Antibody Fv variants against a Dactylosporangium PadR family transcriptional regulator

Target sequence: MTTDDPPALSTAGLHVLLALGDGPRHGYAIMQAVAAESAGTVQLGPTTLYRTLRTLHDAGLVSEIAHDDPAGDARRRYYQITDAGRRAAGAQLRRLQTLIDIARTKRLIHPGLA

Starting Fv (heavy chain H: and light chain L:, each numbered sequentially): VH: QVQLQQSRAELARPGASVKMSCKASGYGSAWYRIQWVKQRPGQALEWIGYIVPADGNTKNNQKFKDKATLTADKSSSTAYMQLSSLTSDDSAVYYCARKQDNDEYWGQGTTLTVSS VL: DIVLTQSPAILSVTPGDSVSLSCRASQSVDDDLHWYQQRSHESPRLLITYANERASGIPSRFSGNGSGTDFTLNINSVETEDFGMYFCQQSFIGLGTFGGGTKLEIK

Folding the sequences together gives this model.
């Protein structure tokens, strides 16, 4: 492993980055997107979500931004994926694709699924 | 184990520029944010900004926007800070630090003396 | 801009006393408030992160509480190595503002 390799992502970390792939979201919206995109198999409570976000932020994979709201409170916290975050998610997804290919060869998944 | 090694003390004249370094060692060292902090003798800590070495993204305190330029070389896990148009107010100890979860690692500090 | 006001500026105590240090933010920083110790001639050391979470290796006599605008660092039974400067820092929305500090000194 070189210093140029992206950090390995936990299951929660990967899903959070996926949830941010099409734009910034506040914390509750991230929890909703992760649940929807995993068909309910990954459900993040607030404690796990914010621990995951802190880890991703420290590693440079997400950033925090302010977002205005109609009540004039510019302090609502949104998260967005960074260029480094996109690269890390992509690297992890490529690793997972390799595992899917192996599983097909070993007949752990039906050959007709793409 | 994470260690941050800062470059050695600098002596400079007013109007000059200096560039100091912060080299992170240990596993995963190219990716974590490196923040920079200024401390004048007997004074409070002042946040300058941070850099993510992996993609070069920065966030700066507006007070230092025209004073400090943050760069990094991810291949060597080294963050740099250049201070320009030096005045005596820039004489201080400058620290780098890296937060990782509930731990934070600090360099030993680089002392800058600006004298005419 | 978020301003952090620390009080008192100087706190004189005898070893064994229990003390509380205050940090007040000019606007809410949620729980993104961190406490640092700096002994003479040393780099700062993280004590408490996210208002109430101790950093690794920090003795249990240090604790933090608060959220939003009002935060407290508690030192139960001050020891001789605890004398020095204490700073709070907020990191709300990626910012890094520090307070002015509290000096903890021997009475």
């Amino acid at each position: 492993m070189t210093t140029d390799d992206p950090p390995a992502l936990s299951t929660a970390g990967l899903h959070v980055l996926l949830a941010l792939g099409d734009g910034p979201r506040h914390g509750y919206a991230i929890m909703q997107a992760v649940a929807a995109e995993s068909a309910g198999t990954v459900q993040l409570g607030p404690t796990t979500l914010y621990r995951t976000l802190r880890t991703l932020h420290d590693a440079g994979l997400v950033s925090e931004i302010a977002h205005d709201d109609p009540a004039g409170d510019a302090r609502r916290r949104y998260y967005q994926i960074t260029d480094a975050g996109r690269r890390a998610a992509g690297a992890q997804l490529r690793r997972l694709q390799t595992l899917i290919d192996i599983a097909r060869t070993k007949r752990l998944i039906h050959p007709g699924l793409a | 184990q994470v260690q941050l090694q800062q470059s050695r003390a600098e002596l400079a004249r007013p109007g000059a520029s200096v560039k100091m370094s912060c080299k992170a060692s240990g596993y995963g060292s190219a990716w974590y944010r490196i923040q920079w902090v200024k401390q004048r003798p007997g004074q409070a800590l002042e946040w300058i900004g941070y850099i993510v070495p992996a993609d070069g993204n920065t966030k700066n305190n507006q007070k230092f926007k025209d004073k400090a330029t943050l760069t990094a070389d991810k291949s060597s896990s080294t963050a740099y800070m250049q201070l320009s148009s030096l005045t005596s107010d820039d004489s201080a100890v400058y620290y780098c630090a890296r937060k990782q979860d509930n731990d934070e690692y600090w360099g030993q500090g680089t002392t800058l003396t600006v004298s005419s | 801009d978020i301003v952090l006001t620390q009080s008192p500026a100087i706190l004189s105590v005898t070893p064994g006393d229990s003390v509380s240090l205050s940090c007040r933010a000019s606007q809410s920083v949620d729980d993104d408030l961190h406490w640092y110790q700096q002994r003479s001639h040393e780099s700062p050391r993280l004590l408490i992160t996210y208002a109430n979470e101790r950093a690794s290796g920090i003795p249990s006599r240090f604790s933090g509480n608060g959220s939003g605008t009002d935060f407290t660092l508690n030192i139960n039974s001050v020891e001789t190595e605890d004398f020095g400067m204490y700073f709070c820092q907020q990191s709300f929305i990626g910012l890094g503002t520090f307070g002015g500090g509290t000096k903890l000194e021997i009475k």

The structures and the effects of all substitutions come from prediction, not measurement.

1. L:S28L + L:D31Y + L:Y50K. In the starting design, the L:S28 backbone hydrogen-bonds to target R75, while L:D31 forms a salt bridge with target R54 and L:Y50 lies against that same arginine. The predicted effect is strongly negative, and the starting design remains the current lead. The variant has no reliable pose, so its contacts are unknown. Removing an acid and adding a lysine beside target R54 plausibly creates repulsion.

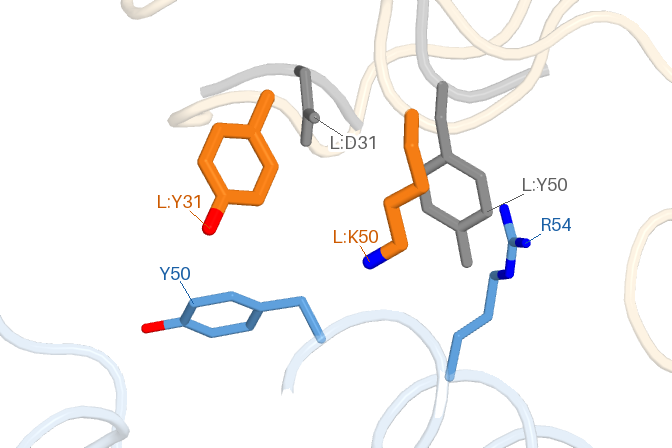
L:Y50K and L:D31Y near target Y50 and R54, with old side chains in gray, new ones in orange and target residues in blue. The close-ups each come from a single predicted structure, whose polar contacts are dashed; the text follows the consensus of the predictions, so the two can differ.

2. L:S28E + L:G94R. Both original residues make backbone hydrogen bonds, L:S28 to target R75 and L:G94 to target E64. This pair has a negative predicted effect and is dropped. L:E28 finds no stable contact, while L:R94 hydrogen-bonds to target H57 and forms a salt bridge with E64. These new interactions may not make up for the lost backbone bonds.

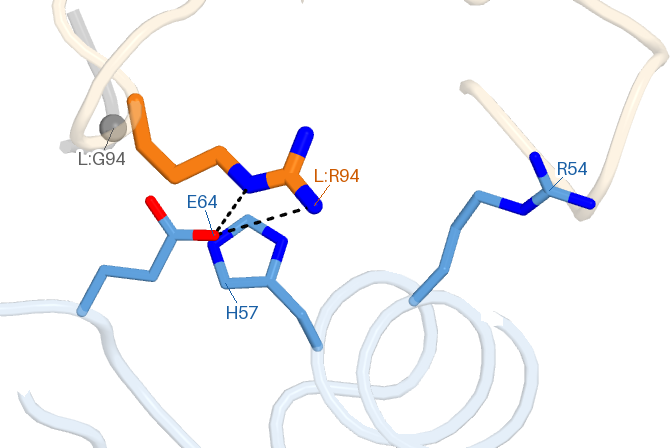
L:G94R with target R54, H57 and E64.

3. H:A54F + H:Q100I. The backbone of H:A54, in CDR-H2, hydrogen-bonds to target R87, and H:Q100 only grazes target D58. The predicted effect is positive, making this variant the current lead. H:F54 packs against target A84 and R87, while H:I100 stays peripheral. Elsewhere, H:R33 gains a salt bridge to target D58, H:K59 bonds to the target E64 backbone, and L:D31 loses its salt bridge. A ring covering the alanine and the arginine's flat face is a likely benefit, though neither substitution is tested alone.

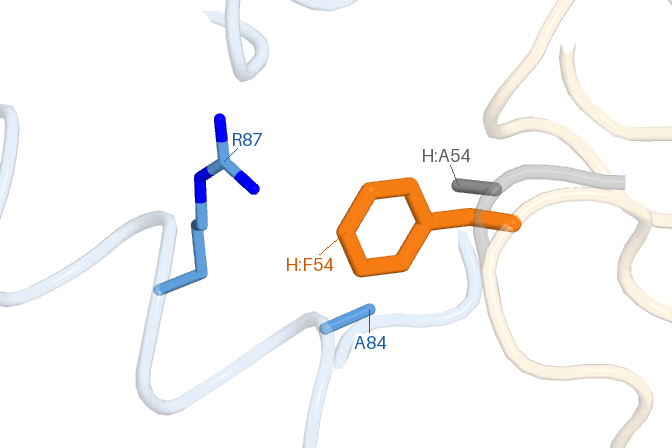
H:A54F with target A84 and R87.

4. H:W31F + H:K59H + L:I93E. H:W31, in CDR-H1, hydrogen-bonds to the target D5 backbone and contacts D5, P6, P7, L61, A84 and R87. H:K59 bonds to the target E64 backbone, and L:I93 rests on target E64, I65, A66 and R77. Together they give a negative predicted effect, and none is kept. H:F31 preserves the packing but has no side-chain donor, H:H59 hardly reaches target E64, and L:E93 loses target I65 and R77. Lost hydrogen bonds and an acid beside target E64 could each contribute.

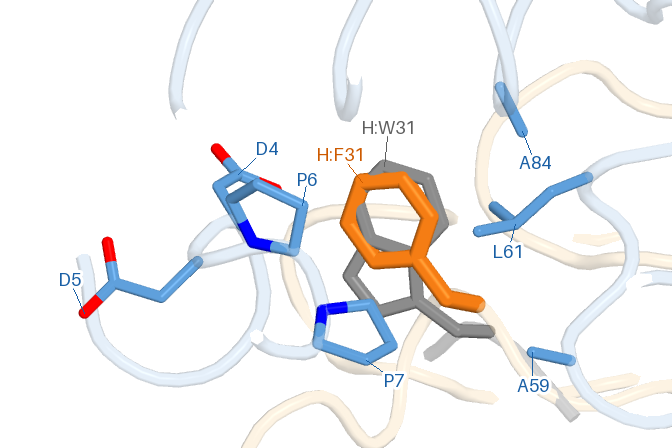
H:W31F with target D4, D5, P6, P7, A59, L61 and A84.

5. H:R33T + H:F54Y. H:R33 packs against target H57, hydrogen-bonds to its side chain and backbone, and holds D58 by a salt bridge and a backbone bond. H:F54 covers target A84 and R87. The current lead stays, as the predicted effect is strongly negative. H:T33 retains only the backbone bond to target D58, whereas H:Y54 packs much as phenylalanine does. Losing the arginine's reach and charge is therefore the likelier cause.

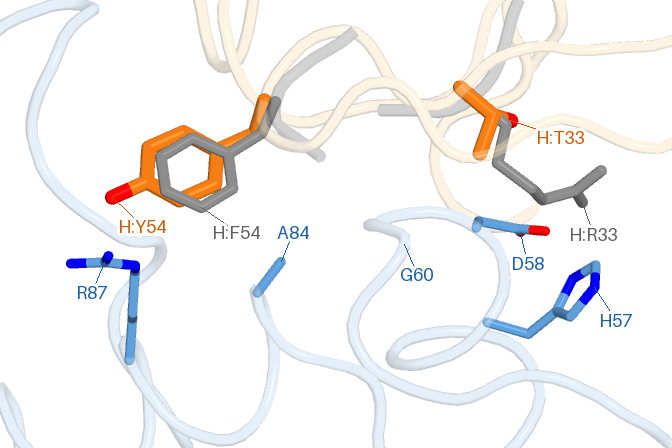
H:R33T and H:F54Y with target H57, D58, G60, A84 and R87.

6. H:W31Y + L:I93L. H:W31 sits between the target's N-terminal loop and its L61 and A84, bonding to the D5 backbone. L:I93 lies along target E64 to A66 and touches R77. Here the predicted effect is positive, and both substitutions enter the current lead. H:Y31 keeps most of the packing and now bonds to the target D4 backbone, while L:L93 reproduces the isoleucine's contacts. Tyrosine may fit this loop better, but the leucine's share cannot be separated.

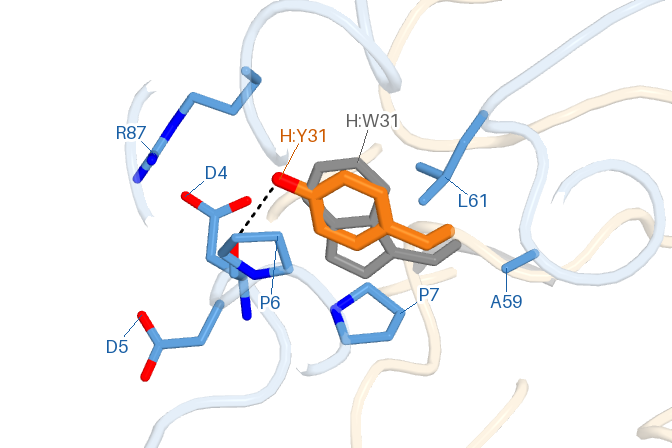
H:W31Y with target D4, D5, P6, P7, A59, L61 and R87.

7. H:Y32L + L:L93Q. H:Y32 packs against target P7, D58 and A59, and L:L93 against target E64, I65, A66 and R77. A strongly negative predicted effect rules the pair out. H:L32 touches only target A59, L:Q93 only target E64, and H:D101 loses its hydrogen bonds to target T55 and D58. Reduced packing in both chains probably accounts for the decline.

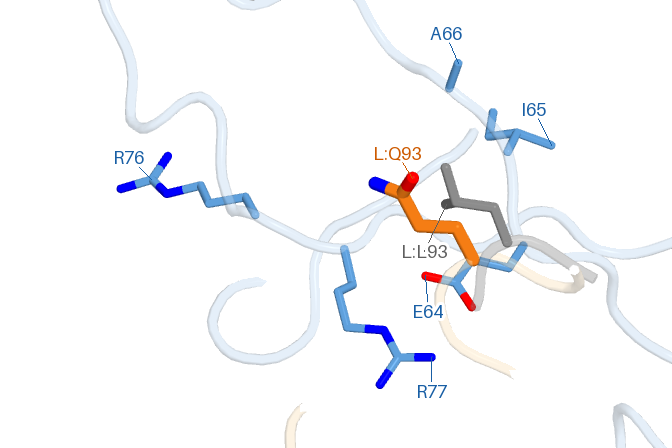
L:L93Q with target E64, I65, A66, R76 and R77.

8. H:Y50G + H:D55G. H:Y50 just brushes target H57, while H:D55 contacts target D83 and hydrogen-bonds to the A84 backbone. The predicted effect is roughly neutral, and the current lead is unchanged. The glycines make almost no contact, but H:F54 now reaches target D83 and H:K99 reaches target D58. Neither removed side chain appears essential, perhaps because other residues compensate.

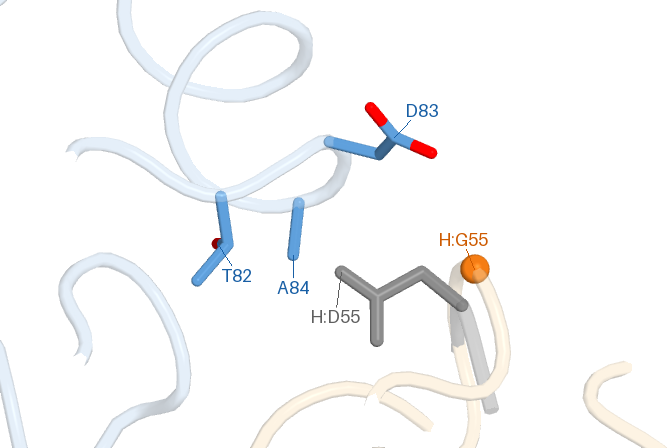
H:D55G with target T82, D83 and A84.

9. H:F54L + L:G94D. H:F54 lies on target A84 and R87, and L:G94 is in marginal contact with target H57 and E64. The variant is discarded, its predicted effect being strongly negative. H:L54 keeps the same packing partners. L:D94 hydrogen-bonds to target H57 and the E64 backbone, but brings a negative charge close to E64, and H:K59 loses its bond there. Repulsion or crowding is a plausible cause, although the missing ring may also matter.

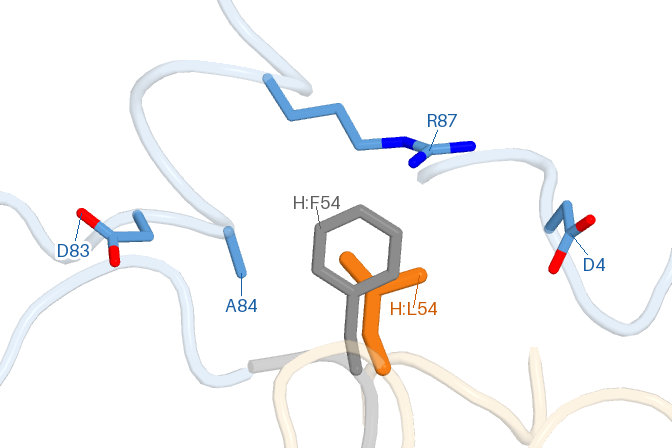
H:F54L with target D4, D83, A84 and R87.

10. H:G28D + H:S29D. These CDR-H1 residues lightly touch target D5 and T3, respectively. Their replacement has a strongly negative predicted effect and is not carried forward. H:D28 makes a backbone hydrogen bond to target T2, H:D29 has no lasting contact, and H:D101 loses its bonds to target T55 and D58. Two added acids probably suit an N-terminus bearing D4 and D5 poorly.

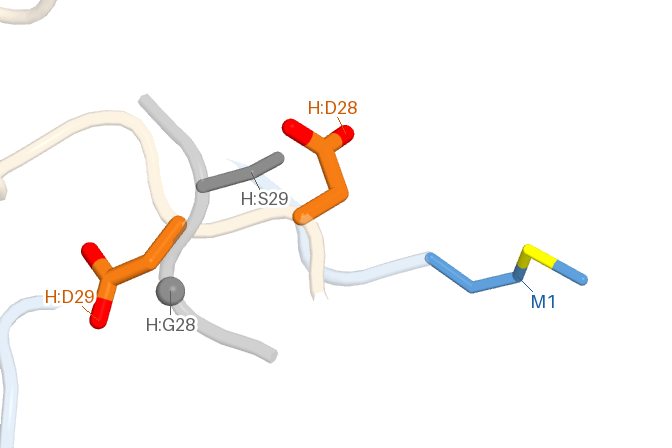
H:G28D and H:S29D with target M1, the old binder overlaid on the new pose.

11. H:Y31H + H:Y32T. H:Y31 bonds to the target D4 backbone and packs against D5, P6, P7, L61 and A84, while H:Y32 covers target P7, D58 and A59. The predicted effect is strongly negative, so both tyrosines stay. No dependable pose emerges from which to read contacts. The smaller, more polar replacements presumably cannot cover this largely nonpolar patch.

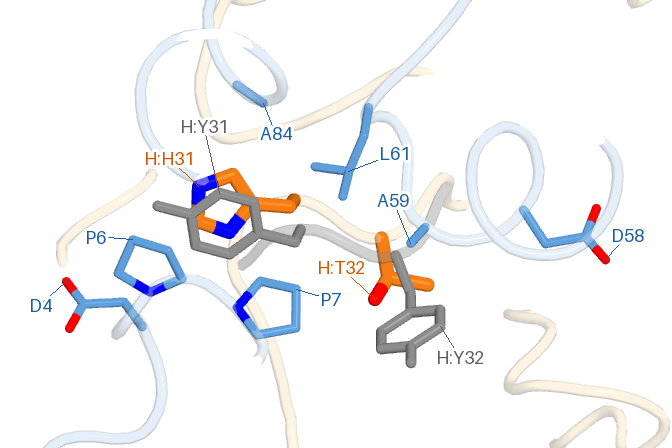
H:Y31H and H:Y32T with target D4, P6, P7, D58, A59, L61 and A84.

12. H:G28S + H:N102P + L:S91T. H:G28 skims target D5, H:N102 has no consistent contact, and L:S91 skims target E64. With a positive predicted effect, the variant becomes the current lead. H:S28 makes a backbone bond with target T2, hydrogen-bonds to the D5 and P6 backbones, and touches P7. Nearby, H:A30 and H:Y31 gain backbone bonds with target T3 and G60, respectively, though H:K99 loses a salt bridge to target D58. A small hydroxyl securing the target's N-terminal loop is the most visible explanation. H:P102 and L:T91 add no contacts but could help by shaping their loops.

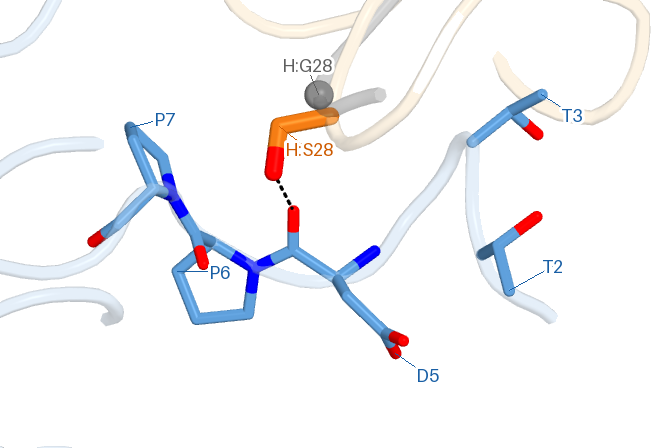
H:G28S with target T2, T3, D5, P6 and P7.

13. H:Y50L + H:D55S. H:Y50 sits at the edge of target H57, and H:D55 hydrogen-bonds to the target A84 backbone. For this pair the predicted effect is strongly negative, and neither is retained. Both new residues lack stable contacts, H:Y31 and H:V52 lose their hold on target G60, and H:K59 loses its bond to target E64. Since glycines are tolerated here in variant 8, on an earlier lead, losing the old side chains does not by itself explain the result. CDR-H2 may have shifted.

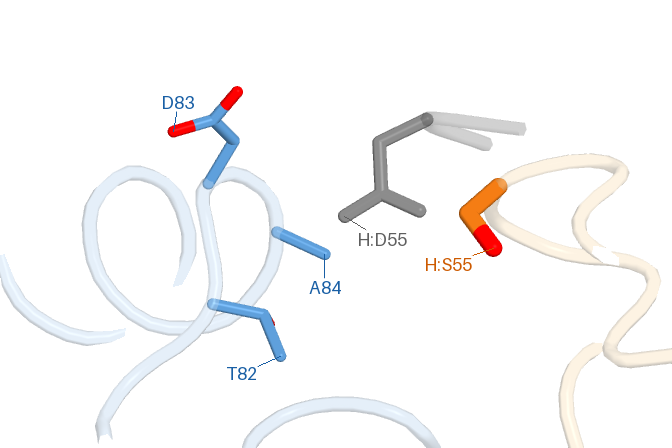
H:D55S with target T82, D83 and A84.

14. H:G26N + L:G94N. H:G26 makes faint contact with target T3, and the L:G94 backbone hydrogen-bonds to target E64. The predicted effect proves strongly negative, leaving both glycines in place. L:N94 bonds to target H57 and the E64 backbone, but H:N26 makes no steady contact, and H:Y27 and H:S28 lose contacts with the target's N-terminal loop. Basic, acidic and neutral replacements of L:G94 all occur in poorer variants, suggesting a need for glycine's size or flexibility, although each comes with another substitution.

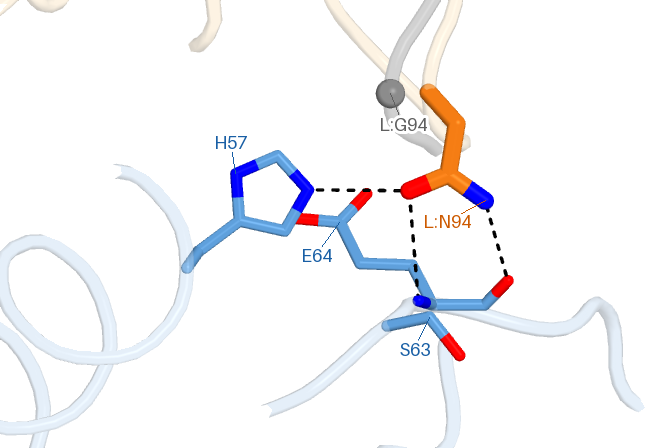
L:G94N with target H57, S63 and E64.

15. H:Y31W + H:D101G + L:F92L. H:Y31 packs against target D4 to P7, L61 and A84, and bonds to the D4 and G60 backbones. The H:D101 backbone bonds to target D58 despite their like charges, and L:F92 rests on target R77. The combination is set aside after a strongly negative predicted effect. H:W31 keeps the packing but not the bond to target G60, H:G101 scarcely touches target D58, and L:L92 still meets target R77. H:A30 and H:S75 also lose their bonds to target T3. Lost backbone bonds may outweigh any relief of repulsion.

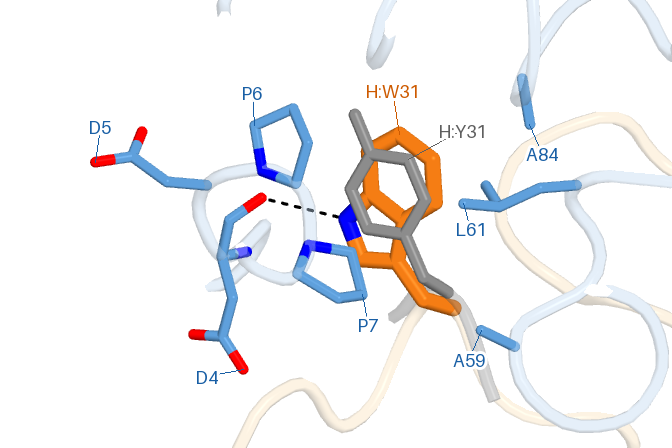
H:Y31W with target D4, D5, P6, P7, A59, L61 and A84.

16. H:S28F + L:L93H. H:S28 hydrogen-bonds to the backbones of target T2, D5 and P6, and L:L93 packs against target A66 and R77. The predicted effect is strongly negative, and the current lead stands. H:F28 lies on target M1, D5, P6 and P7 without any of the serine's hydrogen bonds. L:H93 gains a bond to target E64 but loses A66. Swapping polar for nonpolar at one site, and the reverse at the other, probably mismatches both.

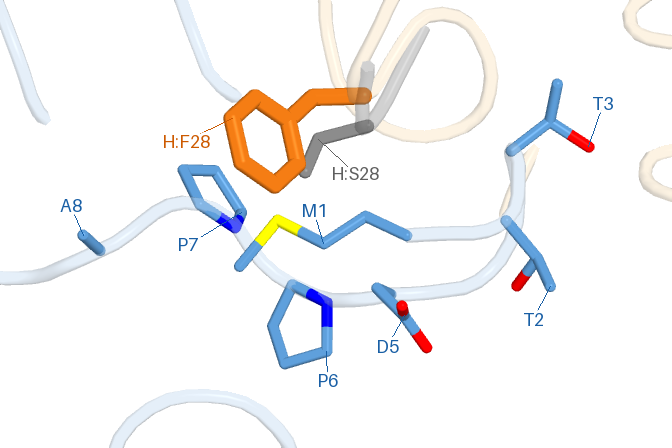
H:S28F with target M1, T2, T3, D5, P6, P7 and A8.

The best design overall is variant 12, which carries H:G28S + H:W31Y + H:A54F + H:Q100I + H:N102P + L:S91T + L:I93L. Its modelled interface is confident, and its predicted effect relative to the starting design is strongly positive.

Final sequence: VH: QVQLQQSRAELARPGASVKMSCKASGYSSAYYRIQWVKQRPGQALEWIGYIVPFDGNTKNNQKFKDKATLTADKSSSTAYMQLSSLTSDDSAVYYCARKIDPDEYWGQGTTLTVSS VL: DIVLTQSPAILSVTPGDSVSLSCRASQSVDDDLHWYQQRSHESPRLLITYANERASGIPSRFSGNGSGTDFTLNINSVETEDFGMYFCQQTFLGLGTFGGGTKLEIK

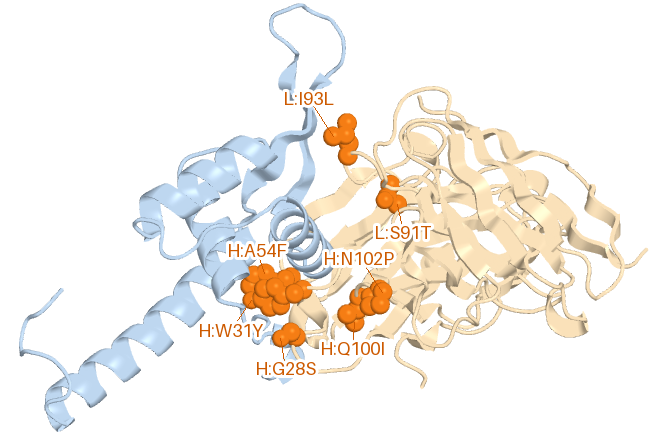
The whole final complex, with the target in pale blue, the binder in pale orange and side chains that differ from the start as orange spheres.

The predictions favor a binder whose CDR-H1 carries much of the interface: a small hydroxyl at H:28 for the backbone of the target's N-terminal loop, tyrosines at H:31 and H:32 over target P6, P7, A59 and L61, and arginine at H:33 for target H57 and D58. They also favor phenylalanine at H:54 against target A84 and R87, and an intact backbone bond from H:101 to target D58. In the light chain, the preferred pattern is acids facing target R54 (L:D31, L:E53) and R77 (L:D30, L:D32), aromatics beside those arginines at L:50 and L:92, an aliphatic residue at L:93 and glycine at L:94.

The predictions disfavor new acids near target D4, D5 or E64, a positive charge beside target R54, smaller replacements for the CDR-H1 tyrosines or arginine, and side-chain contacts gained at the cost of backbone hydrogen bonds. Every variant combines substitutions, so these preferences for single positions remain inferences.